Mutating a nanobody against a YqgF/RNase H-like protein

The target was a YqgF/RNase H-like domain-containing protein from Cyanobacteriota, possibly a single domain of it.

Target sequence: MIKNKMILGFDPGREKCGIAVMGDGSQLYYHEVILSPDVPKIIESLCQQFTIETVVMGDQTTSKMWKQKLTEILPESLSIIQVNERYSTLEARDRYWQIYPPKGLTCLIPKGMRTPPRPIDDIVAIVLIERYLNQSSLISHQ

Starting nanobody, numbered sequentially rather than by an antibody scheme: QVQLVESGGGLVQVGGSLRLSCVVSGSDSILLLMGWYRQAPGKRREMVADIGFSGYTDYAGSVKGRFTISRDNAKKTSYLQMNNVKPEDTGVYYCRLIASEEYWGQGTQVTVSS

Modelled complex:
């Protein structure tokens, strides 16, 4: 089995959170909207299943409480990196339709007017991972 | 040993209904994501439906409004209710599970006849 370096994305919330796991080449292995009370057990399960090297989360003020909570759950060797999440929800709306392309009548609705049929906190988590990867690539070239 | 046992496949007439089941045995891990994929001859395996631990669902556009995925966590089972089936729904349907690892069932044939 080939081991991949895995990144866990986390979009915290009061009632529900977004979680995503992405590997080499931006391959998406897992993404889900999870009720906030269930987050600790789901994160533990994902760490057992995947070799997570980094956790990426947003940088808003409410993120500090979740960062402390995650530090209690995660292995001590695992780092938590915060990234800019400005406009991440708008980007996630577009990203949802890339992952789940519309069919039938939905294709007639202009792209900017299409509303995903469910909460997309998990897609925000994907966007945060992608921002982290883009920032890391730019920094390594400097 | 984790085993995924699919049932409910078979022959169904156009416009008819069929219910697939996938029972997970041999796992004490949390069942994170359960889903169904399908493969027609000469085509790539494609996602049909996924259902997460919290019950949120996603569907391929071609089946949305006709198929419904559900899960029973106590029974470790996922269900795919296929309504108003079309000839293009013919194929081998595979149960997928994300838990301690990624697991796949052996597949069950669904054939839509006119």

All structures and binding outcomes here were computed predictions, not measurements.

The first step was Ser54→Tyr in the binder's CDR2. The serine hydrogen-bonded through its backbone to target Glu32, and also bonded to the backbone of target Val33. According to the prediction, the variant should bind far less tightly than the incumbent, at this point the starting design. It could not be placed reliably on the target. A bulky ring probably did not fit where the loop ran so close to a target strand.

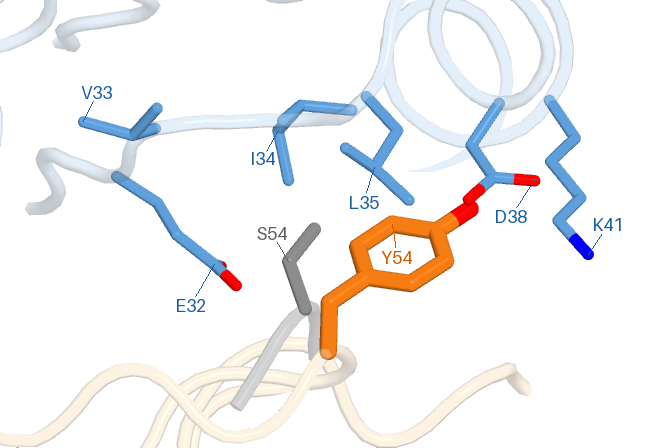
Ser54→Tyr overlaid on the earlier pose near target Glu32 and Val33, with the old side chain gray, the new one orange and target residues blue. Only one of the repeated predictions is pictured each time, with dashes for its possible hydrogen bonds; the text follows the consensus of the predictions, so the two can differ.

The second step combined Ser54→Pro with Tyr56→Asn, replacing the same serine and a CDR2 tyrosine that rested against target Val33 and Pro119. Introducing the pair sharply decreased predicted affinity, and no dependable binding mode emerged. Proline lacks both a hydroxyl and a backbone NH, so it may have disrupted the bonding to the strand, though either mutation could have been responsible.

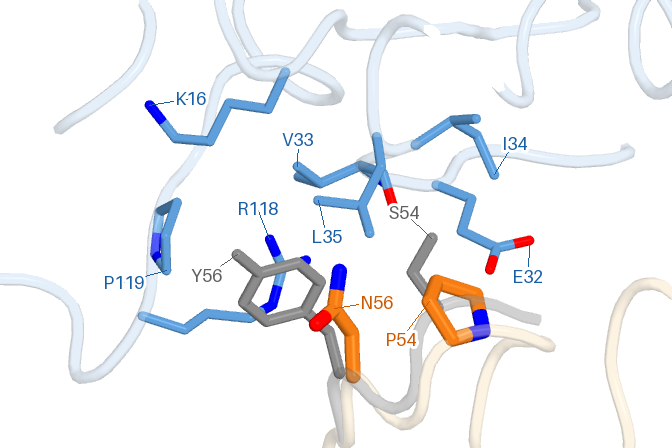
Ser54→Pro and Tyr56→Asn overlaid on the earlier pose near target Glu32, Val33 and Pro119.

Step three, Gly52→Ser, added a side chain to a CDR2 residue that only grazed target Glu32. Given this mutation, the model expected diminished binding. The variant's position on the target was uncertain. Glycine takes little room and permits unusual backbone angles, and the loop may have needed either property.

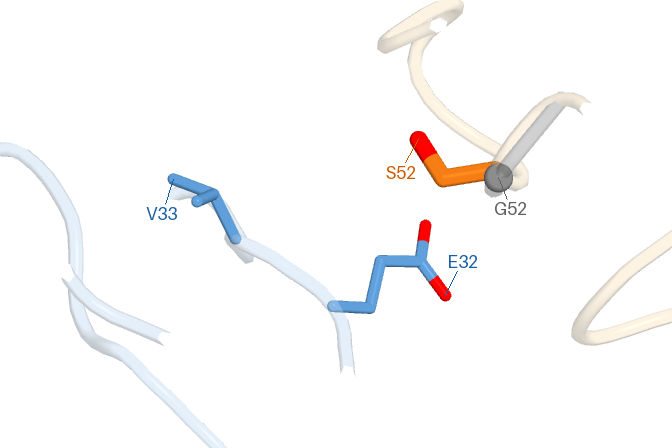
Gly52→Ser overlaid on the earlier pose near target Glu32 and Val33.

Step four paired Ile30→Ser in CDR1 with Phe53→Leu in CDR2. The isoleucine lay against target Lys41, while the phenylalanine contacted target Asp38, Lys41 and Ile42 and made a backbone hydrogen bond to Glu32. With both in place, the target was predicted to be engaged far worse than by the incumbent. No trustworthy complex resulted. Shrinking both side chains may have removed too much cover from the helix carrying Lys41.

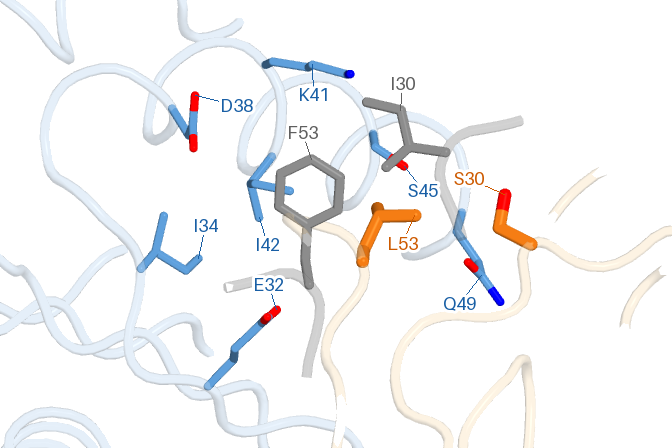
Ile30→Ser and Phe53→Leu near target Asp38, Lys41 and Ile42.

Step five made Phe53→Asn together with Glu101→His, at a CDR3 position that brushed target Met1 and Gln49. Carrying these, the binder formed a much weaker modelled interaction than the incumbent, with no settled orientation. A small polar amide plausibly made a poor neighbor for target Ile42, but the histidine's share could not be separated.

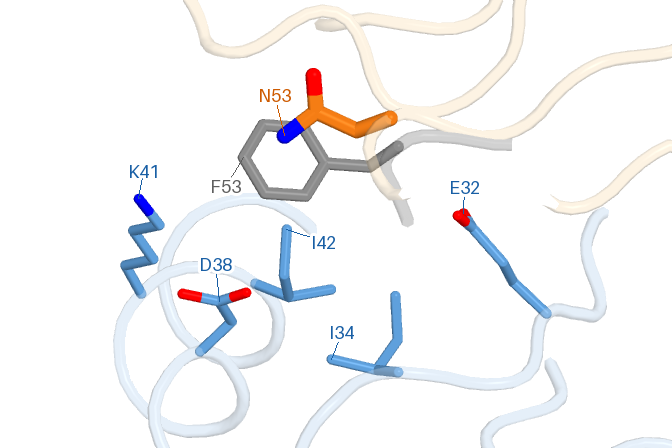
Phe53→Asn overlaid on the earlier pose near target Asp38, Lys41 and Ile42.

Step six tested Phe53→Arg alone, again replacing the ring that lay on the target helix. The computed verdict was a probable impairment. The new contacts could not be read with confidence, but a positive charge seemed ill suited to a site beside target Lys41 and the hydrophobic Ile42.

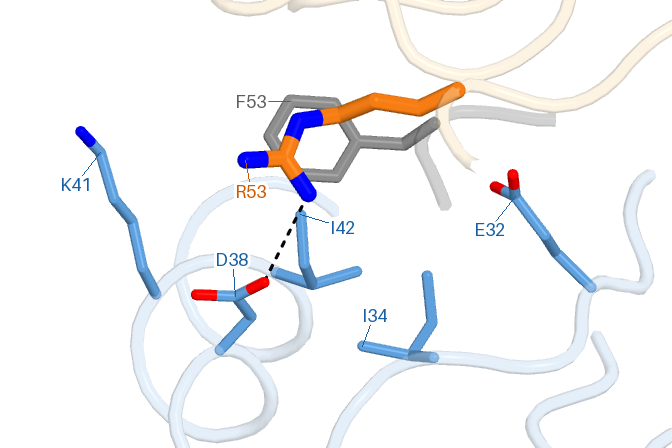
Phe53→Arg near target Asp38, Lys41 and Ile42.

Step seven joined Leu33→Trp in CDR1 to Asp58→Asn in CDR2. The leucine hardly reached target Tyr30. The aspartate lay against target Tyr100 and Arg118, hydrogen-bonding to the first and forming a salt bridge with the second. By prediction, this variant should bind less tightly than the incumbent. Its placement was unresolved, leaving both the tryptophan's bulk and the loss of charge as possible causes.

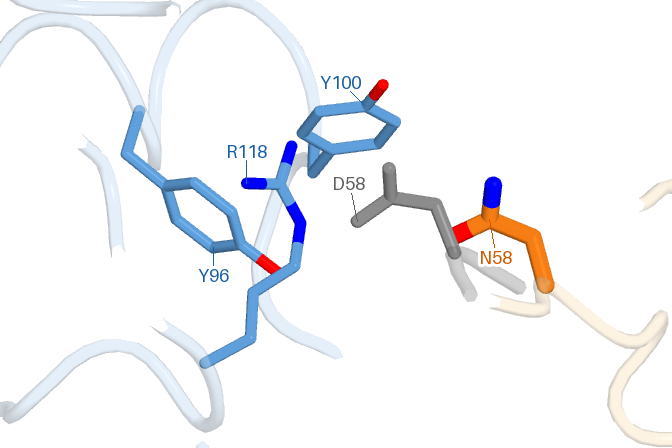
Asp58→Asn near target Tyr100 and Arg118.

Step eight brought Ile30→Phe, at the residue touching target Lys41, and Arg96→Asn, at a CDR3 residue in faint contact with target Tyr29. Introducing them greatly decreased predicted affinity and left no credible pose. The rigid ring may have crowded the helix, or the arginine may have supported the binder's own structure.

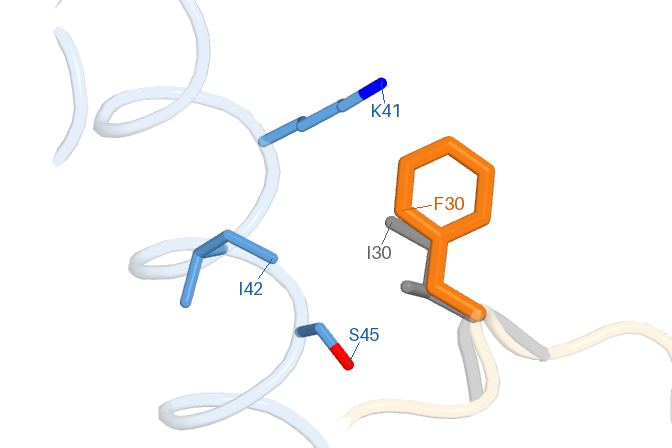
Ile30→Phe overlaid on the earlier pose near target Lys41, Ile42 and Ser45.

Step nine combined Phe53→Tyr, on the target helix, with Ser100→Thr, at a CDR3 serine that just reached target Gln49. Given these mutations, the model expected essentially unaltered binding, so the starting design remained the incumbent. The tyrosine kept the phenylalanine's contacts and added a hydrogen bond to target Lys41, while the threonine settled against Gln49. Exposed hydrogen bonds compete with water, which might explain why the extra contact brought no evident gain.

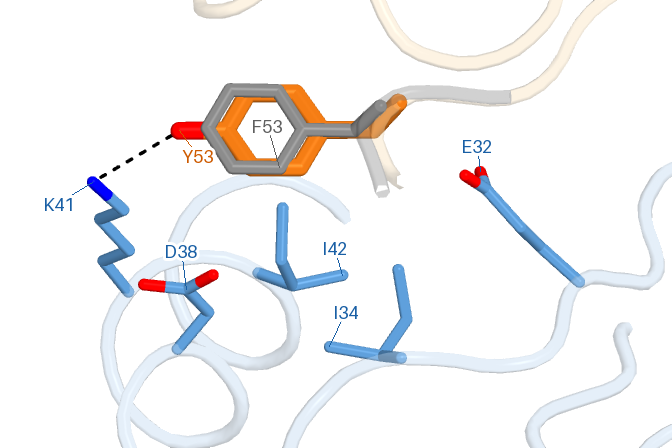
Phe53→Tyr near target Asp38, Lys41 and Ile42.

Step ten made Tyr56→Ser and Asp58→Asn, replacing the ring on target Val33 and Pro119 and the salt-bridge partner of target Arg118. With these in place, the target was predicted to be engaged better, and the variant became the incumbent.

Binder Ser56 lay against target Glu32, and both it and Gly55 gained backbone hydrogen bonds to that residue. Asn58 hydrogen-bonded to target Tyr100 and Arg118, and binder Lys64 reached target Pro117. In exchange, binder Phe53 left Lys41 and Ser54 lost its bond to Val33. Removing the ring probably let CDR2 settle along the strand. The salt bridge was evidently dispensable here, which cast suspicion on the tryptophan in step seven.

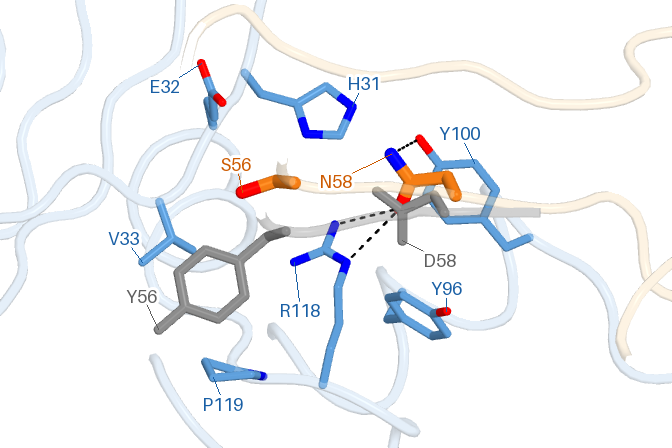
Tyr56→Ser and Asp58→Asn near target Glu32, Val33, Tyr100 and Arg118.

Step eleven paired Leu32→Met in CDR1 with Asp50→Glu in CDR2. The leucine nestled against target Tyr30, Leu46 and Phe50, whereas the aspartate scarcely met target Tyr100. Carrying both, the binder formed a far weaker modelled interaction than the incumbent and had no well-defined position. The hydrophobic patch may have preferred branched leucine to flexible methionine, although the longer acid could also have interfered.

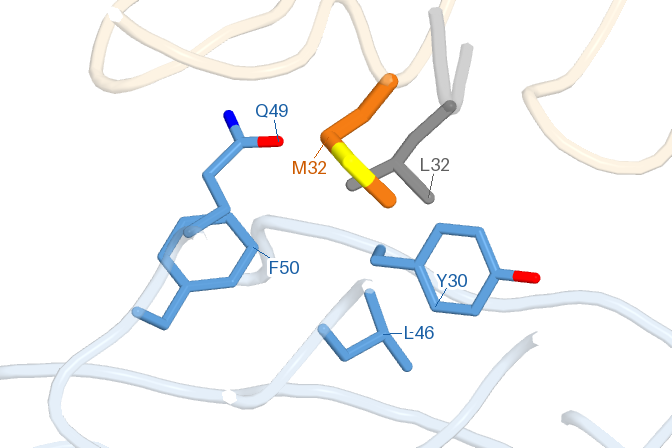
Leu32→Met near target Tyr30, Leu46 and Phe50.

Step twelve combined Phe53→Ile with Ser100→Asn. The phenylalanine now touched target Ile42 and kept its backbone bond to Glu32, while the serine skimmed target Gln49 and Phe50. The computed verdict was a probable improvement, and both mutations were carried forward. Ile53 retained only the backbone bond and Asn100 remained peripheral, but binder Ile30 and Ala99 gained backbone hydrogen bonds to target Gln49. A small shift of the whole binder may have explained the gain, which belonged to the pair.

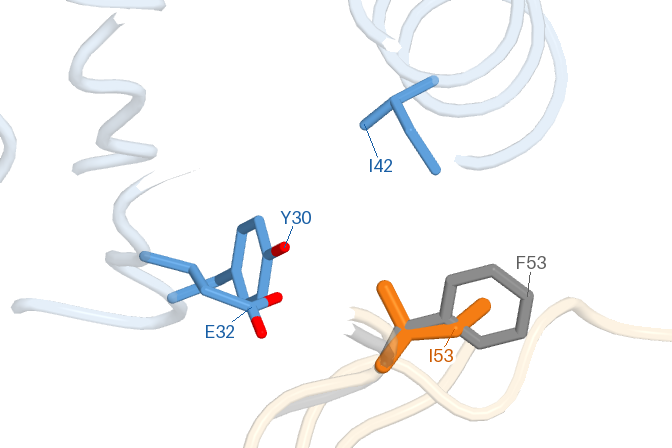
Phe53→Ile near target Tyr30, Glu32 and Ile42.

Step thirteen made Ile53→Arg and Asn58→Tyr, replacing one residue backbone-bonded to target Glu32 and another hydrogen-bonded to target Tyr100 and Arg118. On the model's estimate, this variant should bind far less tightly than the incumbent. No convincing arrangement was found. Arginine at 53 had already fared poorly alone, and a tyrosine may have been too large for the site at 58.

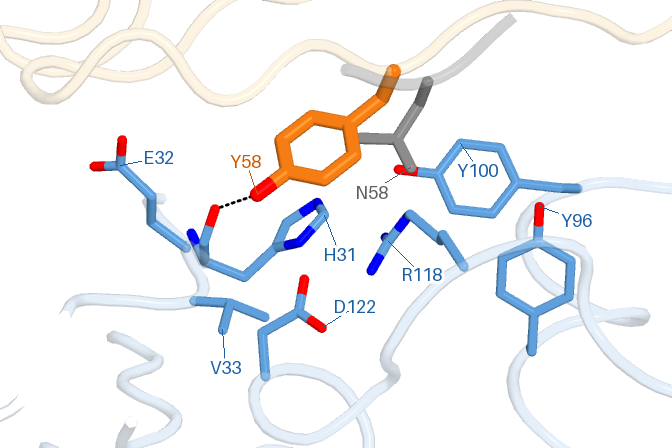
Asn58→Tyr near target Tyr96, Tyr100 and Arg118.

Step fourteen was Ser56→Tyr, restoring the original residue. The serine lay against target Glu32, bonded to it through its backbone, and by now also bonded to the backbone of target Val33. Introducing the tyrosine decreased predicted affinity. The ring returned to Val33 and Pro119, and binder Ile53 touched target Ile42, but position 56 lost its hydrogen bonds. This single reversal showed that Ser56 mattered in itself, probably because close bonding to the strand was worth more than the ring's packing.

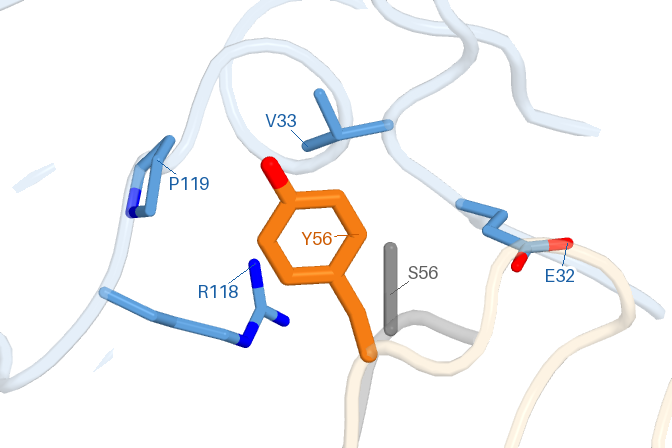
Ser56→Tyr near target Glu32, Val33 and Pro119.

Step fifteen paired Gly52→Thr, at the fringe of target Glu32, with Glu101→Asn, at a residue that now had no consistent target contact. Given these mutations, the model expected greatly diminished binding, and it could not position the binder reliably. The earlier result with serine at 52 made threonine the likelier cause, though it was not tested alone.

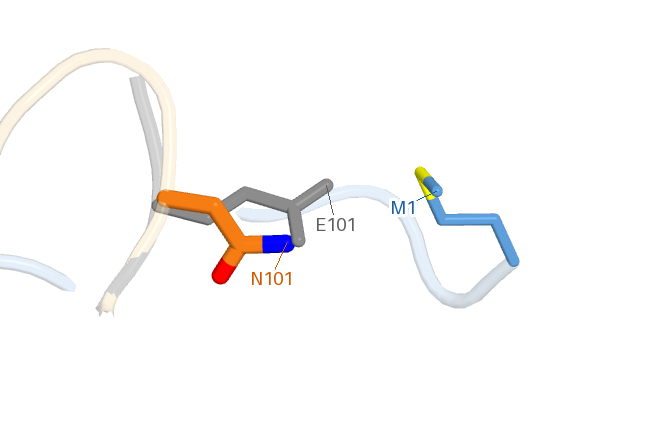
Glu101→Asn overlaid on the earlier pose near target Met1.

Step sixteen, Asn58→Met, replaced the amide bonded to target Tyr100 and Arg118 with a nonpolar chain. With it in place, the target was predicted to be engaged far worse than by the incumbent. Methionine contacted target Tyr96, Tyr100 and Arg118 but hydrogen-bonded to none of them. Binder Ser54 gained a bond to target Glu32, yet Gly55 and Ser56 lost their backbone bonds to it, and Lys64 left Pro117. A short polar residue at 58 therefore seemed to help hold the rest of CDR2 in position.

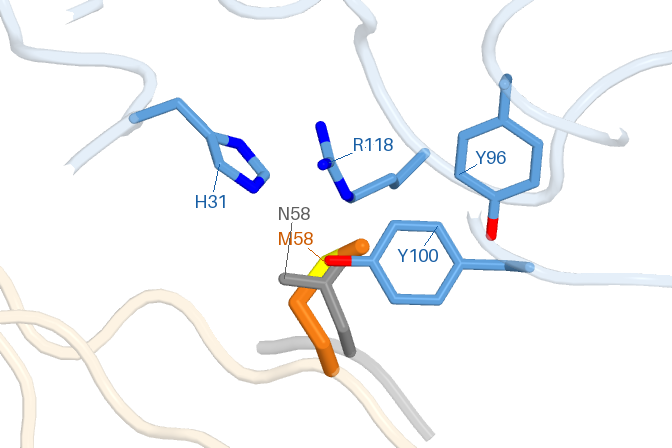
Asn58→Met near target Tyr96, Tyr100 and Arg118.

Step seventeen was Ile30→Arg. The isoleucine now rested on target Ser45 and made a backbone hydrogen bond to target Gln49. Carrying the arginine, the binder formed a stronger modelled interaction, and this variant became the incumbent. Arg30 kept both contacts and added a hydrogen bond to Ser45. Its long, flexible chain apparently supplied packing and a polar tip together, enough to outweigh the like charge of nearby target Lys41.

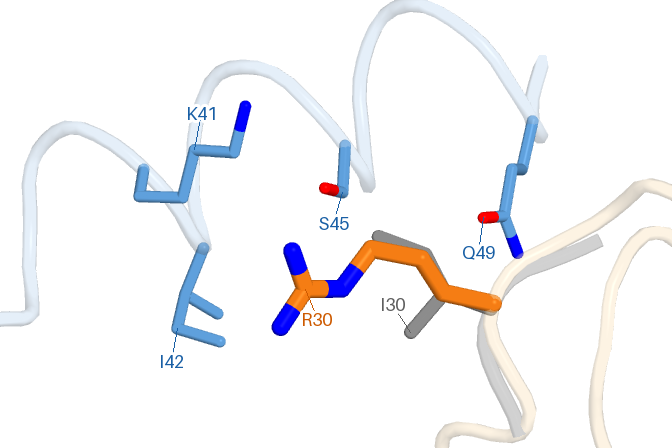
Ile30→Arg near target Lys41, Ser45 and Gln49.

Step eighteen combined Gly52→Arg, beside target Glu32, with Ile98→Val, shortening a CDR3 residue that leaned on target Tyr29. The computed verdict was a probable impairment, and a large one, with no believable binding mode. Despite the nearby opposite charge, arginine probably did not fit where even serine had been unfavorable. Reduced packing at 98 may also have contributed.

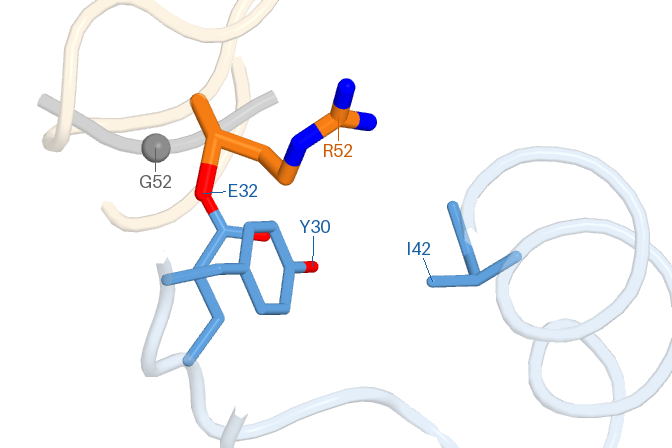
Gly52→Arg near target Tyr30, Glu32 and Ile42.

The best design overall came from step seventeen and carried Ile30→Arg, Phe53→Ile, Tyr56→Ser, Asp58→Asn and Ser100→Asn. It was predicted to bind far better than the starting nanobody, with a confidently modelled interface.

Final sequence: QVQLVESGGGLVQVGGSLRLSCVVSGSDSRLLLMGWYRQAPGKRREMVADIGISGSTNYAGSVKGRFTISRDNAKKTSYLQMNNVKPEDTGVYYCRLIANEEYWGQGTQVTVSS

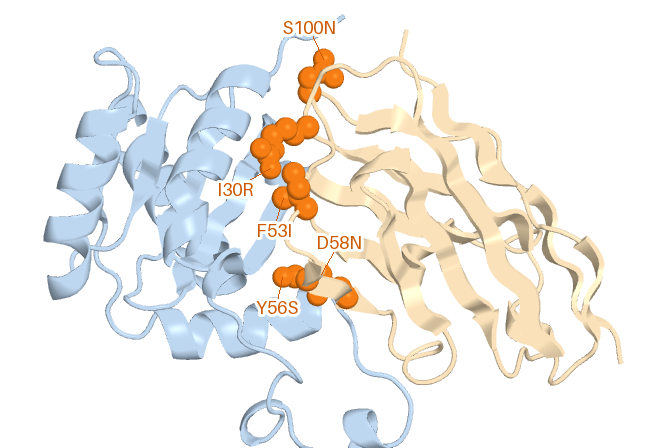
The whole final complex, with the target pale blue, the binder pale orange and the side chains that differ from the start as orange spheres.

Above all, the predictions favored a CDR2 lying close along the target strand at Glu32 and Val33, with binder residues 53 through 56 making backbone hydrogen bonds to Glu32. That arrangement went with glycine at 52 and small serines at 54 and 56. Position 53 accepted isoleucine or an aromatic ring, although the leucine variant, also mutated at 30, fared poorly. At 58 they favored a short polar side chain able to hydrogen-bond around target Tyr100 and Arg118, and it did not need to be charged.

Elsewhere, the preferred design had binder Arg30 bonded to target Ser45 and Gln49, with Ala99 and Asn100 also meeting Gln49. Hydrophobic contacts came from binder Leu32 on target Tyr30, Leu46 and Phe50, Ile98 on target Tyr29, and framework Met47 on target Tyr100, though none of these was varied alone.

The predictions argued against any of the side chains tried at 52, tyrosine at 54 or 56, arginine at 53 and methionine at 58. They generally favored keeping CDR2's hydrogen bonds to the target strand over adding bulk to that loop.